The binder covered a surface of a GNAT family acetyltransferase from Rhodobacterales made mostly of loops, one of them rich in proline, along with helical residues and a little of a strand. Exposed backbone groups there lay among hydrophobic side chains.

Target sequence: MIPSLTTDRLHLVPPSLAHLPAERAFFASERSSFVGGPAPRHKAWRVIALHLGHWQILGFGMWAAIERDTGTPVGLVGLWGPEPWPMPELAYHLYEGAEGCGYATEAGRAVLNFARDRLGMTELASMIDPANAASQSVARRLGAQNTGTEFRADPEGKPVEIWRHDLTGERP

Starting minibinder, 69 residues: GFNQKFPSPKNPKTEEEFDARRKEYESMKAELEEALAKTTDPEKRDEIQMKINYLNYLLAQNERYRAKR

Folding the sequences together gives this model.
């Protein structure tokens, strides 16, 4: 069973088909460019299925982030570590209208705490395209450091930079 | 930012080092399997199983890196 997390403004819940309309709109938009989109209509269903399978196989995964007061989906946030990732990463994408509200940082901190406290992880990555200034800012606010190391999921794919979250210290 | 470079995590380089890491993860997993066998609360069982699944991931990663060197 996938655990749920709660923050000041968000519920982080297991992904489900209830989240499909929002995820479909996201992958139809140019905002999905850093996560493999825009993509065909069927992509979003497969993404939800992949995240559920990831949880089942690996014991960690992505959550749907839901605004507590409105029930509005704001994005996916969580842990992502498929092959050939060198280690799990803190990953997210936010839906239209949810950017600039601090949601990625808020959810990301809860995910980092979960990884450290519940799973005993000692480090996490974030794999960030150098052109993705918003994700770099979130990583900095969460205390990650750019390692300067490149990573390619596919040999012919675009490189991203590995940012490192150190989880061995005491909680902030 | 941070005031120093992070060292890369120490990766095993020899068969002995890969074996030691495997044995460490297997030992941790065996302890969790024993705990699972003694646990009846469904929520606690799910949490223990989640940790076992994560150790299986770590074992798979260790083998993947051993095979690639």
């Amino acid at each position: 069973m996938i655990p749920s997390l709660t923050t000041d403004r968000l519920h982080l819940v297991p992904p489900s088909l209830a989240h499909l309309p929002a995820e479909r709109a996201f992958f139809a938009s140019e905002r999905s460019s850093f996560v493999g989109g825009p993509a065909p209509r069927h992509k979003a269903w497969r993404v939800i299925a992949l995240h559920l399978g990831h949880w089942q196989i690996l014991g960690f995964g992505m959550w749907a982030a839901i605004e507590r007061d409105t029930g509005t989906p704001v994005g996916l946030v969580g842990l992502w570590g498929p092959e050939p990732w060198p280690m799990p990463e803190l990953a997210y994408h936010l839906y239209e209208g949810a950017e600039g509200c601090g949601y990625a940082t808020e959810a990301g901190r809860a995910v980092l705490n979960f990884a450290r406290d519940r799973l005993g992880m000692t480090e996490l990555a974030s794999m960030i395209d150098p052109a993705n200034a918003a994700s770099q800012s979130v990583a900095r606010r969460l205390g990650a450091q750019n390692t300067g190391t490149e990573f390619r999921a596919d040999p012919e794919g675009k490189p991203v930079e590995i940012w490192r979250h150190d989880l061995t210290g005491e909680r902030p | 930012g941070f005031n120093q470079k992070f060292p890369s995590p120490k990766n095993p380089k020899t068969e002995e080092e890969f074996d030691a890491r495997r044995k460490e993860y297997e030992s941790m997993k065996a302890e969790l399997e024993e705990a699972l066998a003694k646990t009846t609360d469904p929520e606690k069982r799910d949490e223990i199983q989640m940790k076992i699944n994560y150790l299986n991931y770590l074992l798979a990663q260790n083998e993947r890196y051993r095979a690639k060197r």

The binder's second helix made most of the initial contacts. Its M50, Y54 and Y57 lay along a hydrophobic patch that included target F60, F114, L119 and M121, while its Q61, R64 and Y65 hydrogen-bonded to the backbone of the target's P84–P86 loop. All structures and outcomes here were computed from models of the interface, not measured.

## Round 1: positions 54 and 64

Mutating Y to F at position 54 and R to K at position 64 ranked worse than the starting design. Binder Y54 had rested against target F60 and M121, and binder R64 had hydrogen-bonded to the backbone of target P84 and W85. The variant could not be placed reliably, so the lost hydroxyl and guanidinium groups were only possible causes.

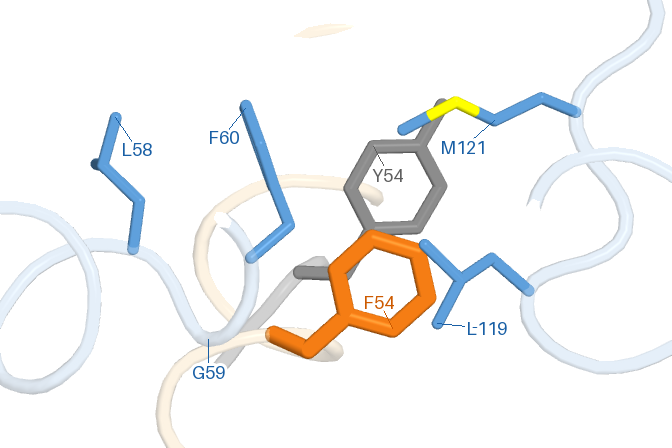
Y to F at position 54, with the old side chain gray, the new one orange, and target residues including F60 and M121 blue. Only one of the repeated predictions is pictured each time, with dashes for its possible hydrogen bonds; the description keeps to bonds found in a majority of the models.

## Round 2: positions 6 and 46

F to L at position 6 with D to E at position 46 scored about level with the start, which remained the current lead. Binder L6 grazed target T168, and binder E46 only brushed target M1 and P3. As the binder shifted, its K51 gained target L119 and its Y54 lost target F60, perhaps an even trade.

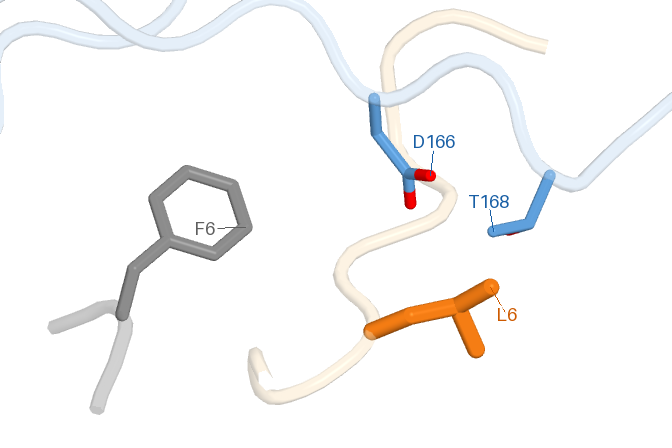
F to L at position 6 near target D166 and T168, with the old binder overlaid on the new pose.

## Round 3: position 65

Y to F at position 65 was predicted to boost binding and gave a new lead. A hydrogen bond to the backbone of target P86 gave way to nonpolar contact with that proline, a natural partner for an aromatic ring. The binder also moved, bringing its F6 against target G120 and its K51 against target L119, so the benefit may have been partly indirect.

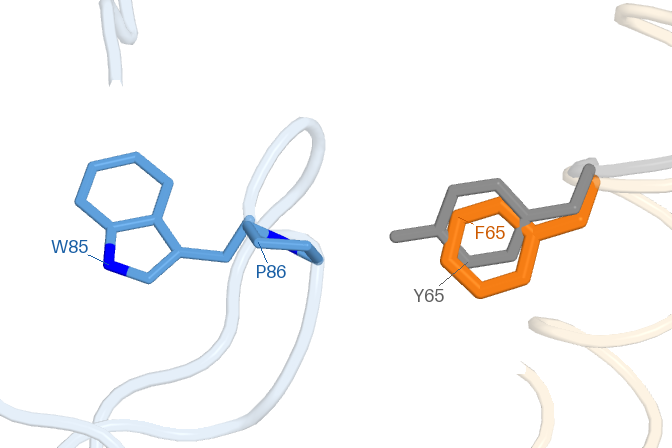
Y to F at position 65 beside target W85 and P86.

## Round 4: positions 2, 6 and 8

Together, F to Y at position 2, F to K at position 6 and S to F at position 8 scored above the current lead, and all were carried forward. Binder S8 had hydrogen-bonded to target E123; in a shifted pose, the phenylalanine nestled among target M87, E123, T147, I162 and R164. Position 6 lost its hold on target G120 and T122, and position 2 stayed unengaged. Burying the new ring plausibly helped, though this round did not isolate it.

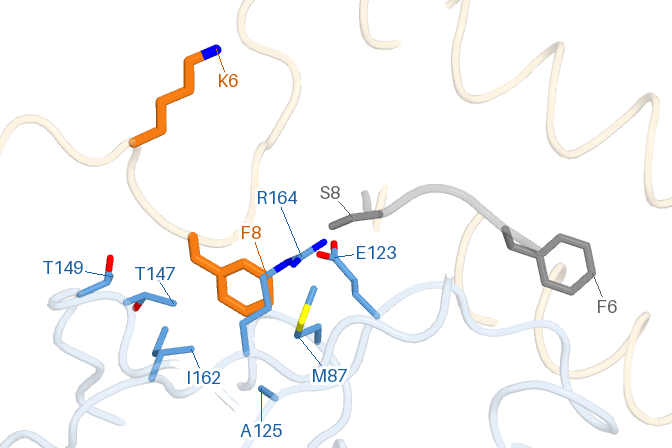
S to F at position 8 and F to K at position 6, overlaid in the new pose, with target M87, E123 and R164.

## Round 5: positions 2 and 11

Y to F at position 2 plus N to R at position 11 was expected to hurt, and neither was kept. Position 2 had no stable target partner with either ring, and binder R11 merely skimmed target P86. The contacts did not explain the decline.

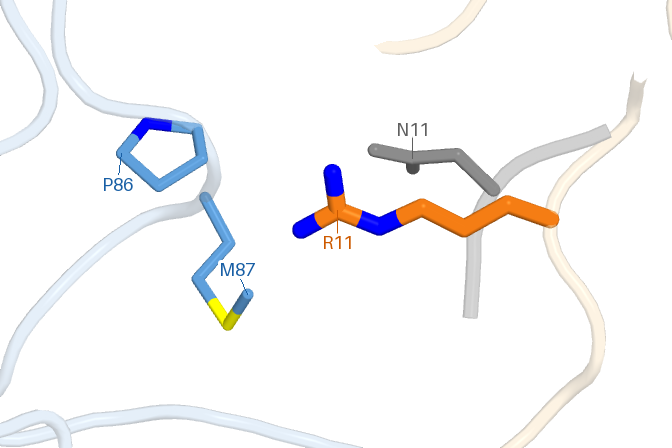
N to R at position 11 near target P86 and M87.

## Round 6: positions 54 and 64

With Y to V at position 54 and R to E at position 64, the design ranked far worse than the current lead, and no dependable complex emerged. Valine probably could not span target L119, G120 and M121 as the tyrosine had. Glutamate would also put a negative charge where arginine had lain against the target's acidic E83 and bonded to its W85 backbone.

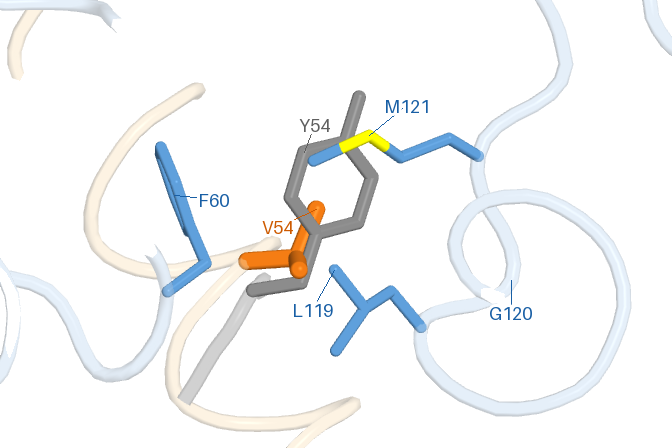
Y to V at position 54 with target F60, L119, G120 and M121.

## Round 7: positions 9, 21, 50 and 56

Combining P to V at position 9, R to L at position 21, M to D at position 50 and N to E at position 56 was predicted to diminish binding sharply. Of the replaced residues, only M50 had steadily touched the target, at P3 and F114. Burying a charge there would be costly, making aspartate the main suspect, but the variant's placement was too uncertain to check.

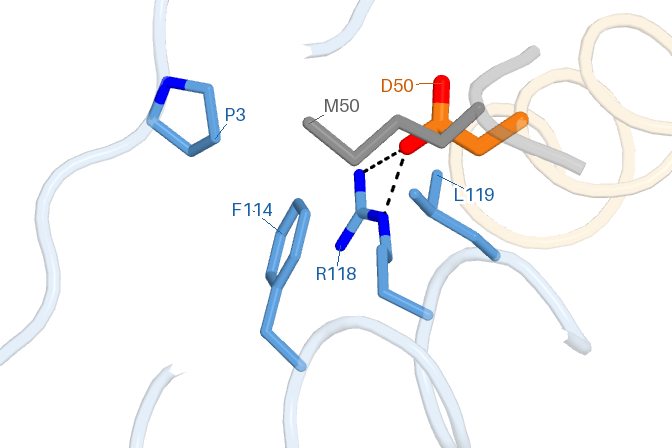
M to D at position 50 among target P3, F114, R118 and L119.

## Round 8: positions 11 and 65

N to R at position 11 with F to Y at position 65 ranked better and became the current lead. Binder R11 lightly touched target P86, while position 65 traded firm contact with that proline for glancing contact along target P84–P86. Nothing here clearly accounted for the gain. Round 3 had favored phenylalanine at 65, suggesting that the preference depended on the surrounding sequence.

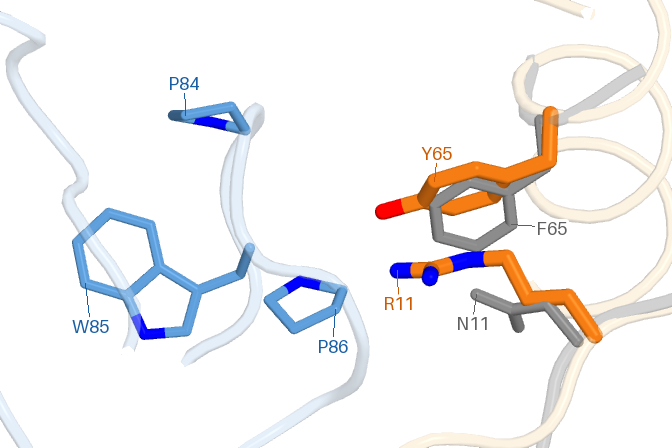
F to Y at position 65 and N to R at position 11 with target P84, W85 and P86.

## Round 9: positions 2, 11, 54 and 64

A variant carrying Y to S at position 2, R to Y at position 11, Y to W at position 54 and R to H at position 64 scored far below the current lead. It yielded no trustworthy pose. Tryptophan may have crowded target L119–M121, or histidine may have fallen short of the target W85 backbone; the effects could not be separated.

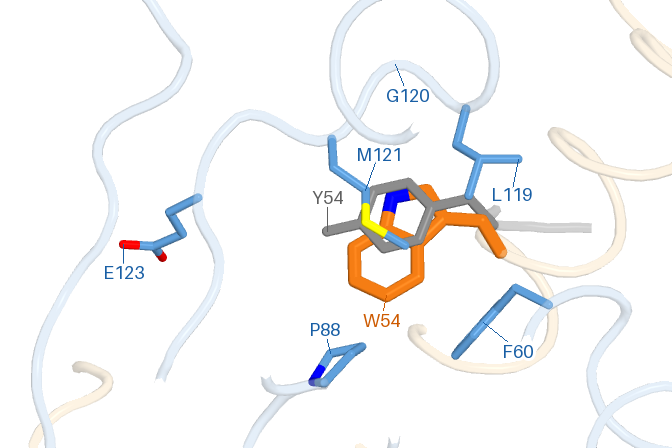
Y to W at position 54 near target F60, L119 and M121.

## Round 10: positions 8, 11, 57 and 65

F to W at position 8, R to Q at position 11, Y to H at position 57 and Y to N at position 65 were jointly expected to hurt badly. Binder Y57 had sat against target L58, F60 and P88, a nonpolar site likely less suited to histidine. Tryptophan may also have overfilled the space around binder F8. Without a reliable model of the complex, both ideas remained conjecture.

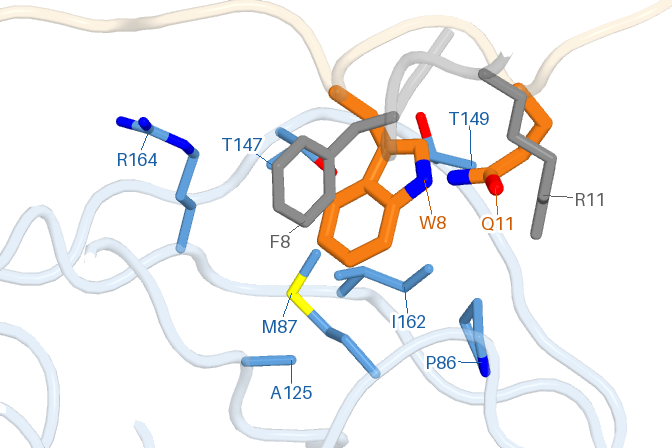
F to W at position 8 and R to Q at position 11 with target P86, M87, I162 and R164.

## Round 11: positions 6, 8 and 46

Changing K to F at position 6, F to W at position 8 and D to H at position 46 ranked far worse. Binder K6 and D46 had made only faint contacts, whereas binder F8 had been well surrounded. As in round 10, the larger ring was a plausible culprit, but it was not tested alone and the pose was unresolved.

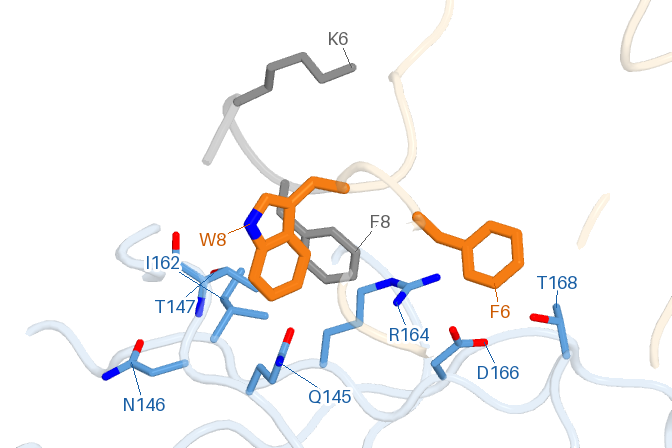
F to W at position 8 and K to F at position 6, superimposed on the earlier pose, near target T147, I162 and R164.

## Round 12: position 9

On its own, P to V at position 9 was predicted to diminish binding. Proline had leaned on target P86, and valine met target E123 instead. Proline restricts backbone motion, so it may have steadied this version of the binder's loop, with F8 next door.

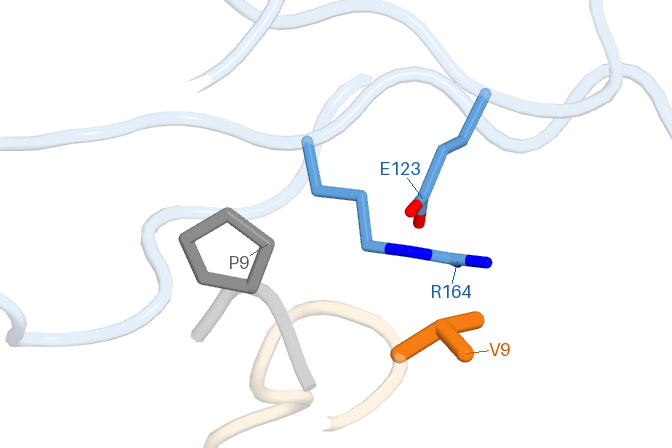
P to V at position 9, overlaid in the new pose, beside target E123 and R164.

## Round 13: positions 9, 50 and 65

The set of P to Y at position 9, M to Y at position 50 and Y to I at position 65 scored below the current lead. Binder Y9 met target M87 in place of P86, binder Y50 kept target P3, F114 and R118 but lost L119, and binder I65 made no lasting contact. A salt bridge gained between binder E47 and target R118 apparently did not compensate.

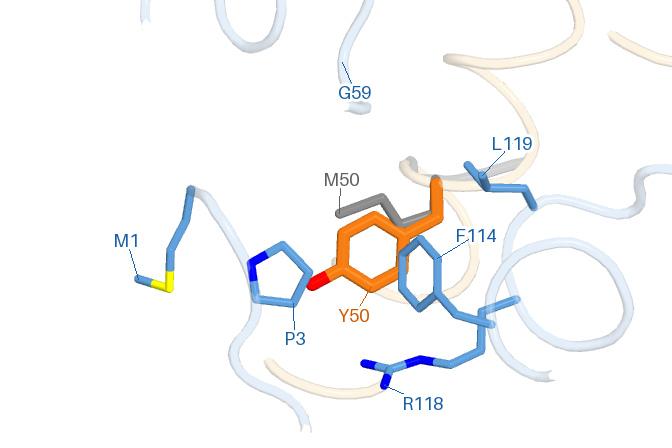
M to Y at position 50 near target P3, F114, R118 and L119.

## Round 14: position 8

F to S at position 8 ranked far worse than the current lead. Serine kept none of the ring's contacts with target M87, E123, T147, I162 and R164. The binder shifted, and its P9 left target P86. This single mutation suggested that the phenylalanine anchored the loop in this design.

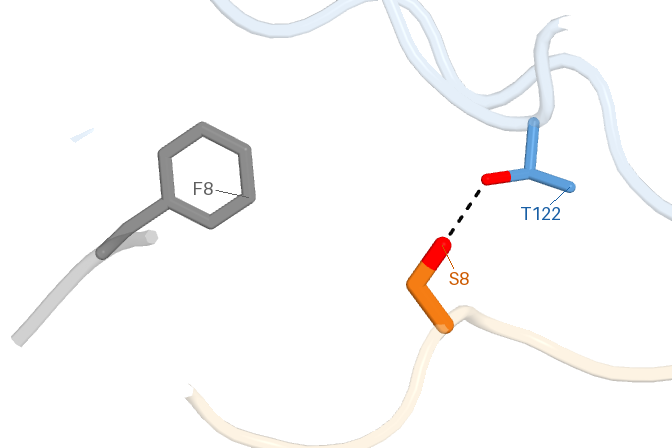
F to S at position 8, overlaid in the new pose, near target T122.

## Round 15: position 53

N to Y at position 53 was expected to hurt greatly. Asparagine had hydrogen-bonded to the backbone of target G59; tyrosine still touched that glycine but lost the bond. Farther off, binder F8 parted from target E123, T147 and R164. Despite new contacts elsewhere, the bulky ring seemed to unsettle the wider interface.

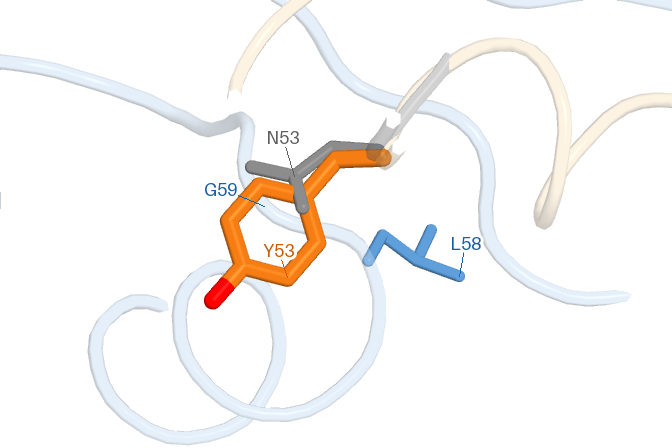
N to Y at position 53 beside target L58 and G59.

## Round 16: positions 8, 9, 11 and 65

F to S at position 8, P to V at position 9, R to L at position 11 and Y to F at position 65 together were predicted to boost binding, and all were kept. Binder S8 and L11 had no steady partners, but binder V9 met target E123 and binder F65 settled against target P86. The binder's K6 now lay along target G120 and T122 and hydrogen-bonded to the backbone of target R116, although binder Q61 lost its bond to target P86. The mutations at 8 and 9 had each ranked worse alone, so the combination probably supported a different loop arrangement.

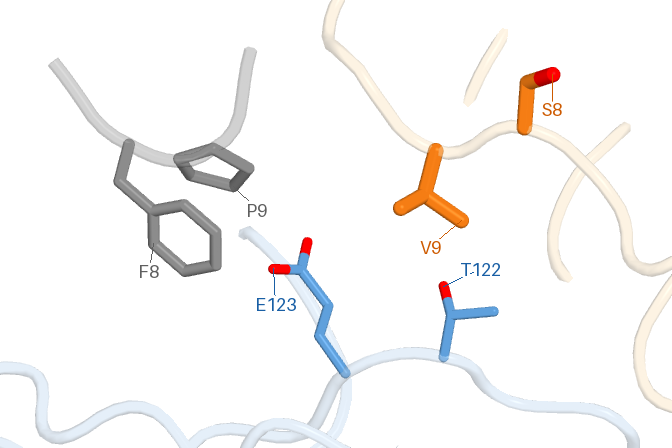
F to S at position 8 and P to V at position 9, overlaid in the new pose, with target T122 and E123.

## The resulting design

The round 16 variant was the best overall, ranking far above the start with a confidently predicted interface. It differed from the start in carrying Y2, K6, V9, L11 and F65.

Final sequence: GYNQKKPSVKLPKTEEEFDARRKEYESMKAELEEALAKTTDPEKRDEIQMKINYLNYLLAQNERFRAKR

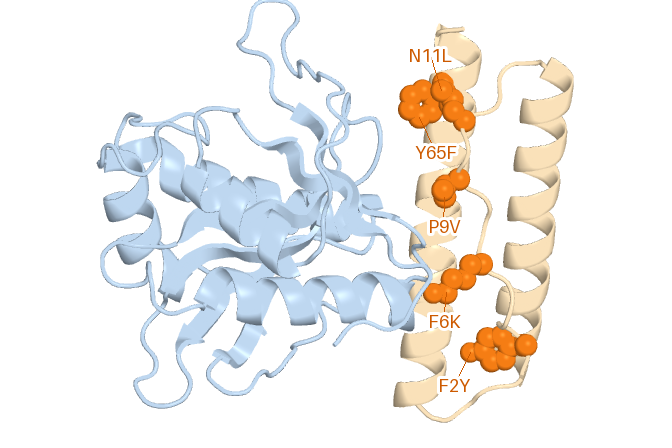
The whole final complex, with the target pale blue, the binder pale orange and side chains that differ from the start as orange spheres.

## What the target asked of a binder

The predictions favored a helix that combined hydrophobic packing with hydrogen bonds to the target's backbone. The binder's flexible M50 fitted target P3, F114, R118 and L119, its Y54 covered target L119–M121, and its Y57 met target L58, F60 and P88. Polar side chains supplied the bonds: binder K51 to target D117, binder N53 to target G59, and binder Q61 and R64 to target W85. Position 65 did best with an aromatic ring near target P86, phenylalanine or tyrosine depending on context.

The binder's loop had two favorable arrangements, one built around F8 and the other with K6 and V9 in contact, so its mutations were best judged in combination. The clearest things to avoid were a bulky ring at 53 and removing F8 without other changes. Designs with tryptophan at 8, or with replacements at 50, 54, 57 or 64, also ranked worse, though those mutations were only ever tested alongside others.